A phenylalanine on a helix of the target, small nuclear ribonucleoprotein E, offers its ring to the binder, with a hydrophobic patch beside it and acidic residues farther out. The protein is a subunit of the Sm ring in spliceosomal particles. Every structure and binding effect here, however plausible, is a prediction and not a measurement.

Target sequence: MSSKQTKQTNLPPINLIFKFLQQSSVVTIWLYEQTQSRIQGKIRGFDEFMNIVIDDAVELSNGKKSELGRILLKGDNITLISSLDV

Starting binder sequence: SEFERLKQYYLLNILIYLFILSMFEKWFERRRKEATEESEKLLEKIRKGKKKLRKIRDRYRKGEVSEKAHKELKKMVEEIYDEFVEYLKSQ

Folding the sequences together gives this model.
Amino acid sequence: MSSKQTKQTNLPPINLIFKFLQQSSVVTIWLYEQTQSRIQGKIRGFDEFMNIVIDDAVELSNGKKSELGRILLKGDNITLISSLDV
Amino acid sequence: SEFERLKQYYLLNILIYLFILSMFEKWFERRRKEATEESEKLLEKIRKGKKKLRKIRDRYRKGEVSEKAHKELKKMVEEIYDEFVEYLKSQ
Repeated sequence: MSSKQTKQTNLPPINLIFKFLQQSSVVTIWLYEQTQSRIQGKIRGFDEFMNIVIDDAVELSNGKKSELGRILLKGDNITLISSLDV
Repeated sequence: SEFERLKQYYLLNILIYLFILSMFEKWFERRRKEATEESEKLLEKIRKGKKKLRKIRDRYRKGEVSEKAHKELKKMVEEIYDEFVEYLKSQ
């Protein structure tokens, strides 16, 4: 039952993280205070403070899919970025 | 020009490195109540790394581009990444 506190231990290899950002890839973004939801979309831009603009963003939560369009994710709300996992 | 393209490429790489280190820094900031001597040492290394990245970025913006400096930044970030991963595994 302690595994919930270590979800971030599945950090992608650094080369893959670099590739996502360099190539503006489609990614999955896990949110800090919404552990049961995630955002998927294409990286449009980012800054050194981990703020990210996501195109064609979709929120996936409890089996529900919500289309959000283009959104800005503030770095303070982002826990983890990973490959698309649909 | 070729020089301008190289400069922009290195600046993008530095931006990516800053993004990655900021992600690690935020991890520790969210868990400040669980801070240990080991975690504080790694957080300080992350912050020093970000400071070095910003200094080199400023030099590159002025046209003082150096492949040697960039390779040193890459090695530094990769080392910090490895230490962060090992820290996470130990928790």

The binder is a 91-residue helical miniprotein that docks mainly through its first helix. Each mutant is made from, and compared with, the best design so far, called the baseline. All mutations are in the binder.

The first mutant is Y17D, in helix 1, where the tyrosine rests against target F18. If this mutation were made, binding would probably be severely compromised. No reliable docked arrangement emerges. A short, charged aspartate is presumably a poor cover for an aromatic ring.

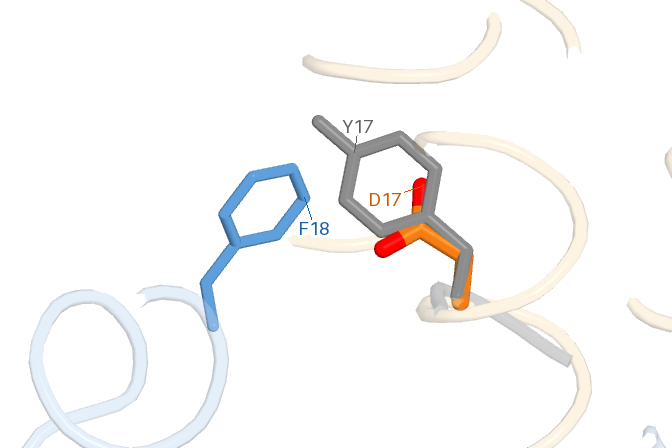
Y17D laid onto the baseline pose near target F18, with the old side chain gray, the new one orange and target residues blue. Throughout, dashed lines are the polar contacts of just the one model drawn; the description keeps to bonds found in a majority of the models.

E78Q removes a charge from helix 3, at a glutamate that only grazes target I14. If it is introduced, binding is expected to stay about the same. The glutamine grazes I14 too, so the charge seems to matter little at this edge. The baseline stays.

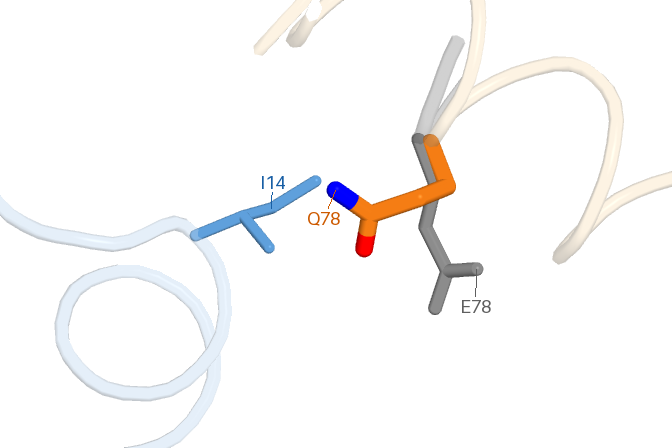
E78Q beside target I14.

I16F and S22N come together in helix 1. I16 nestles among target F18, L21, Q22 and F46, while S22 hydrogen-bonds to the backbone of target E48. When it comes to this pair, predicted binding gets much worse, and the complex cannot be placed with confidence. Both replacements are larger and may crowd closely fitted sites, though their effects cannot be separated.

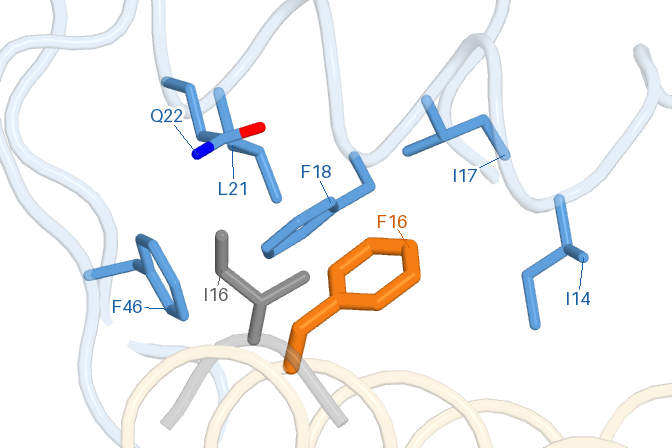
I16F among target I14, I17, F18, L21, Q22 and F46.

The next mutant combines F24E and Y81V. F24, in helix 1, brushes target L11. Y81, in helix 3, lies against target L11, P13 and I14 and hydrogen-bonds to the backbone of target P12 and I14. With these mutations, the modelled binder holds the target far less firmly, and has no dependable pose. Valine lacks the tyrosine's reach and hydroxyl, and glutamate brings charge near a leucine. Either could be responsible.

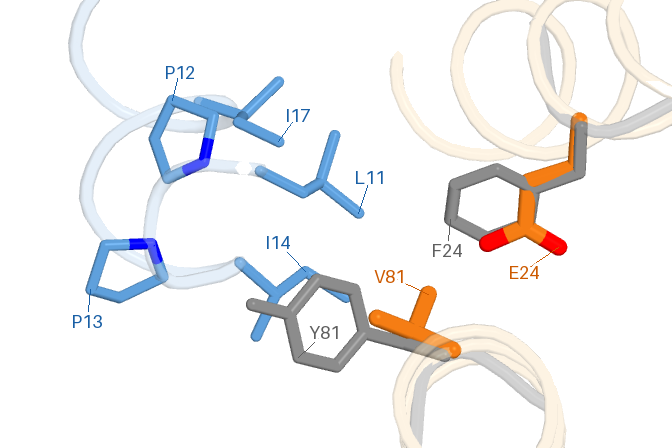
Y81V and F24E laid onto the baseline pose, with target L11, P12, P13, I14 and I17.

R30V and R54A remove a pair of arginines. R30, at the end of helix 1, leans on target Y32 and hydrogen-bonds to the backbone of target G75, D76 and I78. R54, in helix 2, forms a salt bridge with target E48. If the binder is edited this way, it is predicted to bind much less strongly. The docking is again uncertain. Neither new side chain can donate a hydrogen bond, so polar anchors probably go at both sites.

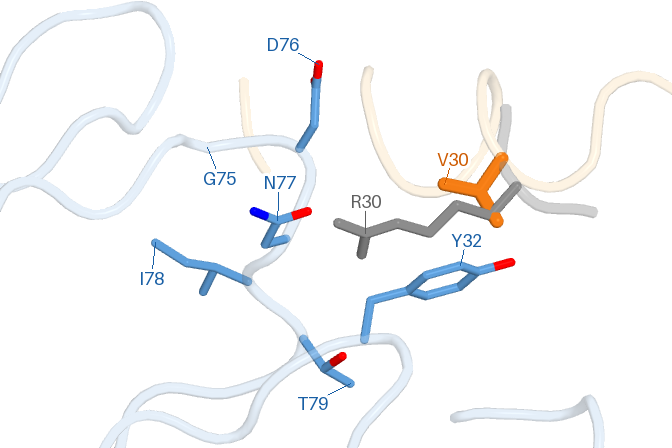
R30V near target Y32, G75, D76, N77, I78 and T79.

M23H is paired with R31S. M23, in helix 1, contacts target M50, and R31, in the following loop, skims target Q8. As a result of the pair, much predicted affinity is lost. H23 still meets M50, while S31 has no lasting contact. Binder I20 picks up target I14, but binder E29 now sits near the like-charged target D76. That repulsion, or a polar ring in a greasy spot, may account for the loss.

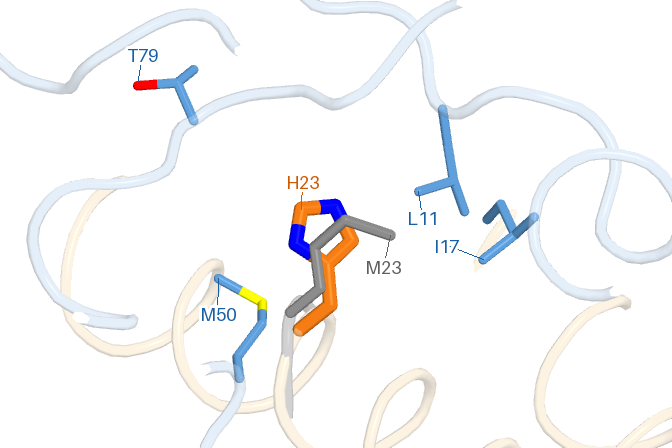
M23H with target L11, I17, M50 and T79.

Y17F and R30G alter the tyrosine on target F18 and the arginine that reaches target Y32 and the nearby backbone. If both were made, binding would probably be badly compromised. F17 keeps the ring contact and binder I20 gains target I14, but G30 makes no persistent contact. The missing arginine is the likelier cause, although this mutant does not isolate it.

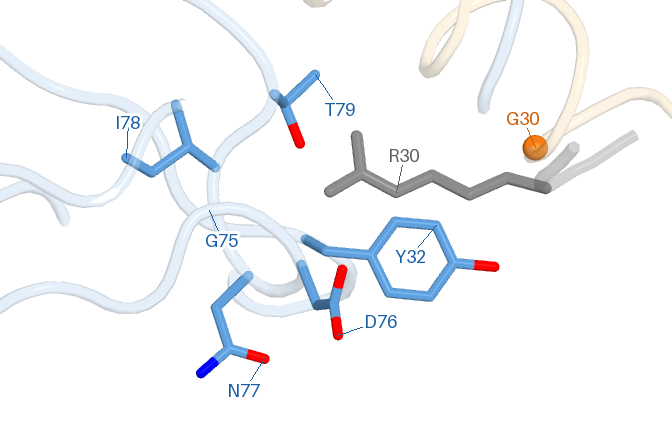
R30G near target Y32, G75, D76, N77, I78 and T79.

Y9K and N13S lie early in helix 1, where Y9 scarcely reaches target Q22 and N13 sits against target F18. If they are introduced, binding is expected to improve. K9 has no stable contact with the target, and S13 still touches F18. The contacts do not explain the gain, and neither mutation can be credited alone. This mutant becomes the baseline.

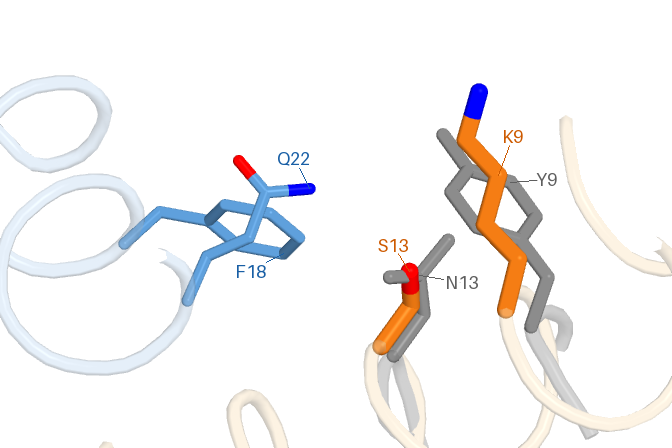
N13S and Y9K with target F18 and Q22.

L15K and L88Q each replace a leucine. L15, in helix 1, lies across target F46, D47 and E48, while L88, in helix 3, lightly touches target Q8. For this pair, predicted binding gets much worse, with no trustworthy pose. Lysine might seem suited to the acidic neighbours, but the leucine's fit against F46 may matter more. A contribution from L88Q cannot be excluded.

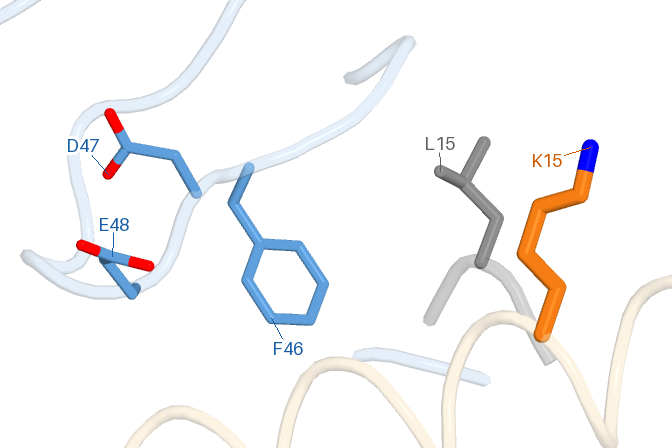
L15K beside target F46, D47 and E48.

Y17E and R54S change the tyrosine on target F18 and an arginine paired with target E48. With both, the modelled binder holds the target far less firmly. E17 still reaches F18, but binder S13 no longer does, and S54 offers nothing in place of the salt bridge. This fits the earlier suggestion that an acid is unwelcome beside F18, though the lost charge pair may also count.

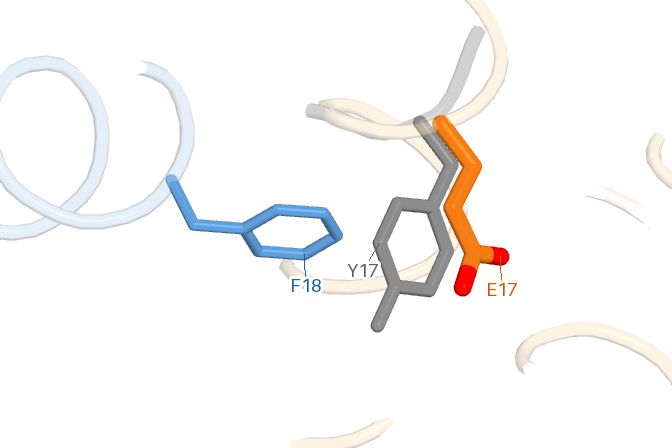
Y17E against target F18.

R30K is a single, conservative mutation. In this baseline, R30 leans on target Y32 and hydrogen-bonds to the backbone of target D76 and I78. If the binder is edited this way, it is predicted to bind less strongly. Lysine keeps these contacts and also presses against D76, so the contacts alone do not explain the drop. Arginine's flat guanidinium group may meet the backbone with better geometry than an amine does.

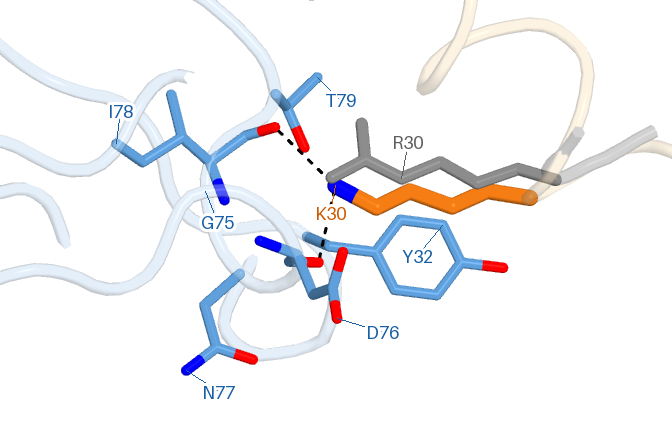
R30K with target Y32, G75, D76, N77, I78 and T79.

I20T changes a helix 1 isoleucine that rests on target I17. As a result, predicted affinity is lost. Threonine only brushes target I14 and I17. It is branched like isoleucine but smaller and polar, and probably leaves this hydrophobic surface poorly covered.

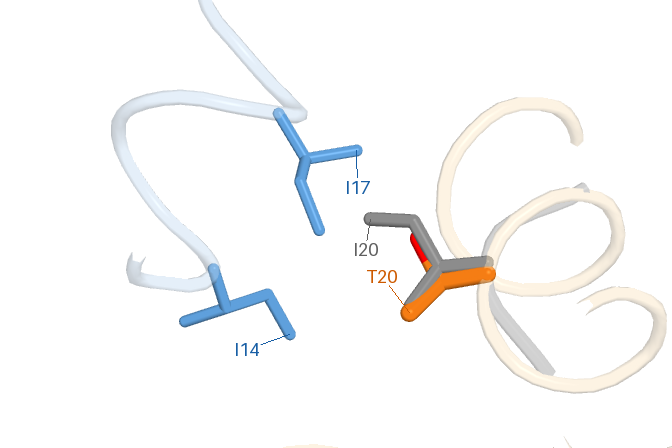
I20T near target I14 and I17.

R30W puts an indole in place of the arginine that contacts target Y32 and the backbone of target D76 and I78. If it were made, binding would probably be greatly compromised. W30 lies against target Y32, I78 and T79, and binder W27 gains target Q8, but the backbone hydrogen bonds disappear. Extra packing apparently cannot replace them.

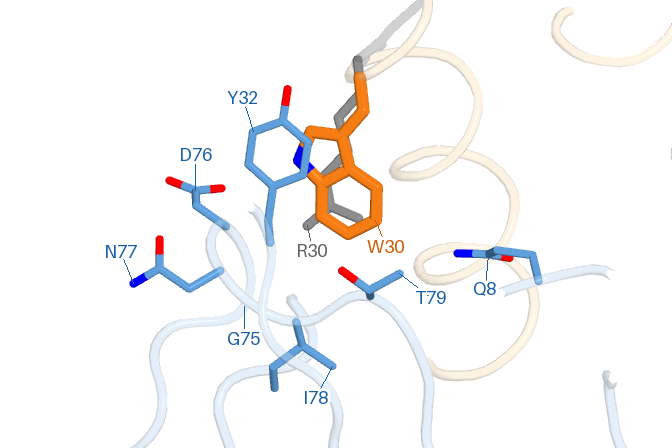
R30W with target Q8, Y32, G75, D76, N77, I78 and T79.

R30F sets a phenyl ring at the same site, where arginine meets target Y32 and the neighbouring backbone. If it is introduced, binding is expected to weaken sharply. F30 retains only the Y32 contact. Among the single mutations here, lysine keeps the hydrogen bonds and costs less than either ring, which suggests that the site needs a long, positively charged donor.

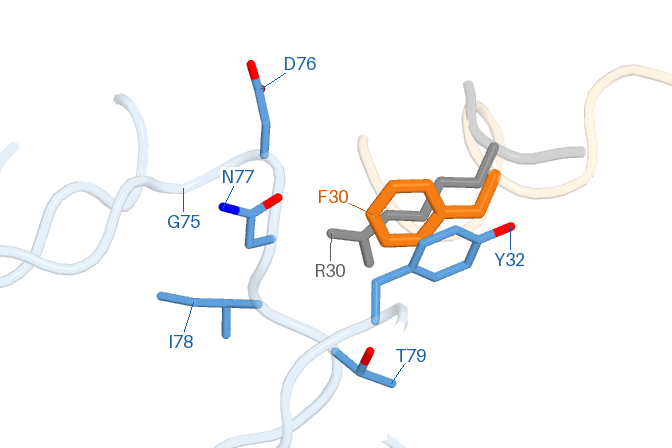
R30F with target Y32, G75, D76, N77, I78 and T79.

L12K changes a helix 1 leucine that makes glancing contact with target Q22 and F46. When it comes to this mutation, predicted binding gets better. K12 lies along Q22 and hydrogen-bonds to its backbone. Lysine seems to suit this rim because its chain can pack while its amine reaches a carbonyl near the end of the target helix. L12K joins Y9K and N13S in the baseline.

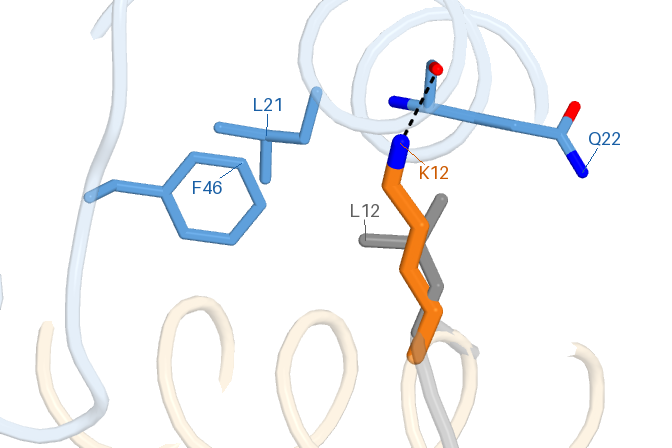
L12K with target L21, Q22 and F46.

K12R and K26R both exchange lysine for arginine in helix 1. K12 holds target Q22, while K26 lies against target M50 and G75 and forms a salt bridge with target D76. With these mutations, the modelled binder holds the target less firmly. R12 leaves Q22 for target F46 and a hydrogen bond to the backbone of target L21. R26 keeps the lysine's contacts and adds a hydrogen bond to the backbone of target F49. Losing the Q22 contact may be the cost, but the effects are not separated.

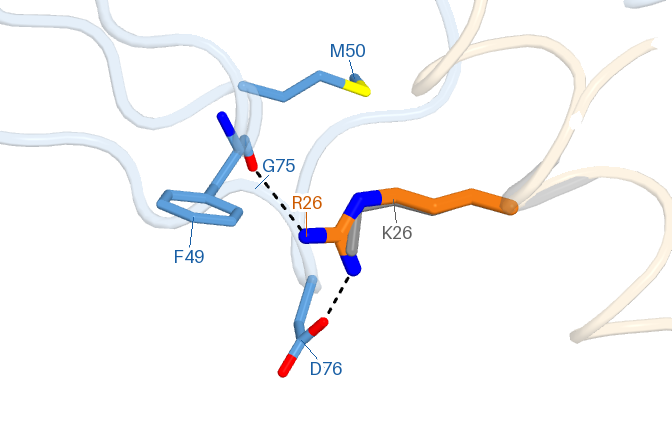
K26R with target F49, M50, G75 and D76.

K12E and M23I alter the lysine on target Q22 and the methionine that now touches both target M50 and L80. If the binder is edited this way, it is predicted to bind far less strongly. E12 hardly reaches Q22, I23 keeps M50 but not L80, and binder K26 slips off target G75. Glutamate cannot donate the lysine's hydrogen bond, and isoleucine lacks methionine's flexible reach, so both may contribute.

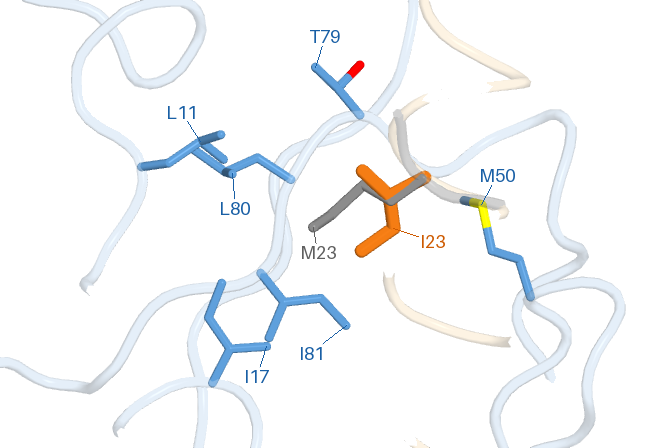
M23I with target L11, I17, M50, T79, L80 and I81.

W27M, in helix 1, is combined with R32E, in the following loop. Neither original residue has a consistent contact with the target. As a result of the pair, predicted affinity is gained. M27 grazes target T79 and L80, while E32 stays out of contact. Binder L88 now rests on target L11, and a hydrogen bond from R30 to the backbone of target G75, seen only in some baselines, is lost. A slimmer residue at 27 may let the binder settle differently, but these small shifts do not clearly explain the gain or assign it to either mutation. Both are kept.

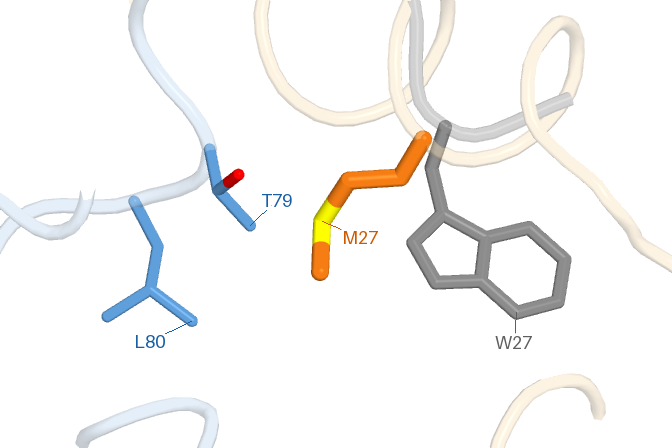
W27M near target T79 and L80.

This last mutant is the best design overall, carrying Y9K, L12K, N13S, W27M and R32E. It is predicted to bind far better than the starting design, and its modelled interface is confident.

Final binder sequence: SEFERLKQKYLKSILIYLFILSMFEKMFERREKEATEESEKLLEKIRKGKKKLRKIRDRYRKGEVSEKAHKELKKMVEEIYDEFVEYLKSQ

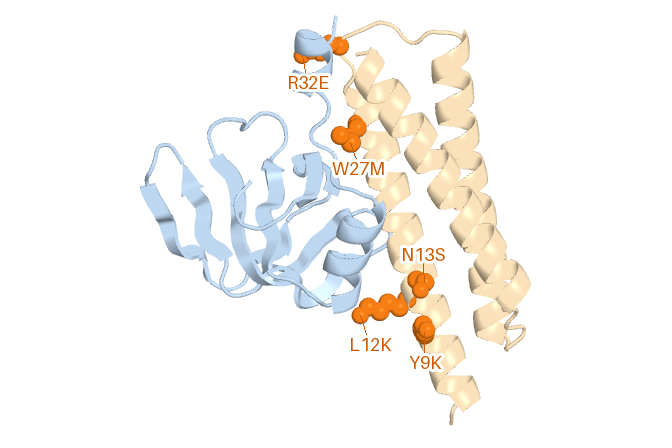
The final complex, with the target pale blue, the binder pale orange and the side chains that differ from the start as orange spheres.

For this target, the predictions favor a helix with a closely fitted hydrophobic face. Binder L15, I16, F19, I20 and M23 cover the patch that includes target I17, L21, F46, M50 and L80, although F19 is never varied. An aromatic residue at binder position 17 suits target F18. From helix 3, Y81 covers target L11, P13 and I14 and hydrogen-bonds to the backbone of target P12.

Around that face, they favor particular donors and positive charges in the binder: lysine at 12 for the backbone of target Q22, and arginine at 30 for the backbone of target D76 and I78. Binder K26 pairs with target D76, while R54, R57 and the small donor S22 engage target E48, though these are tested only in combination or not at all. The clearest things to avoid are aspartate at 17, a smaller polar residue at 20, and lysine or an aromatic ring in place of R30. The paired mutants also caution against extra bulk at 16 and 22, charge at 15, an acid at 12, and replacing M23 or Y81.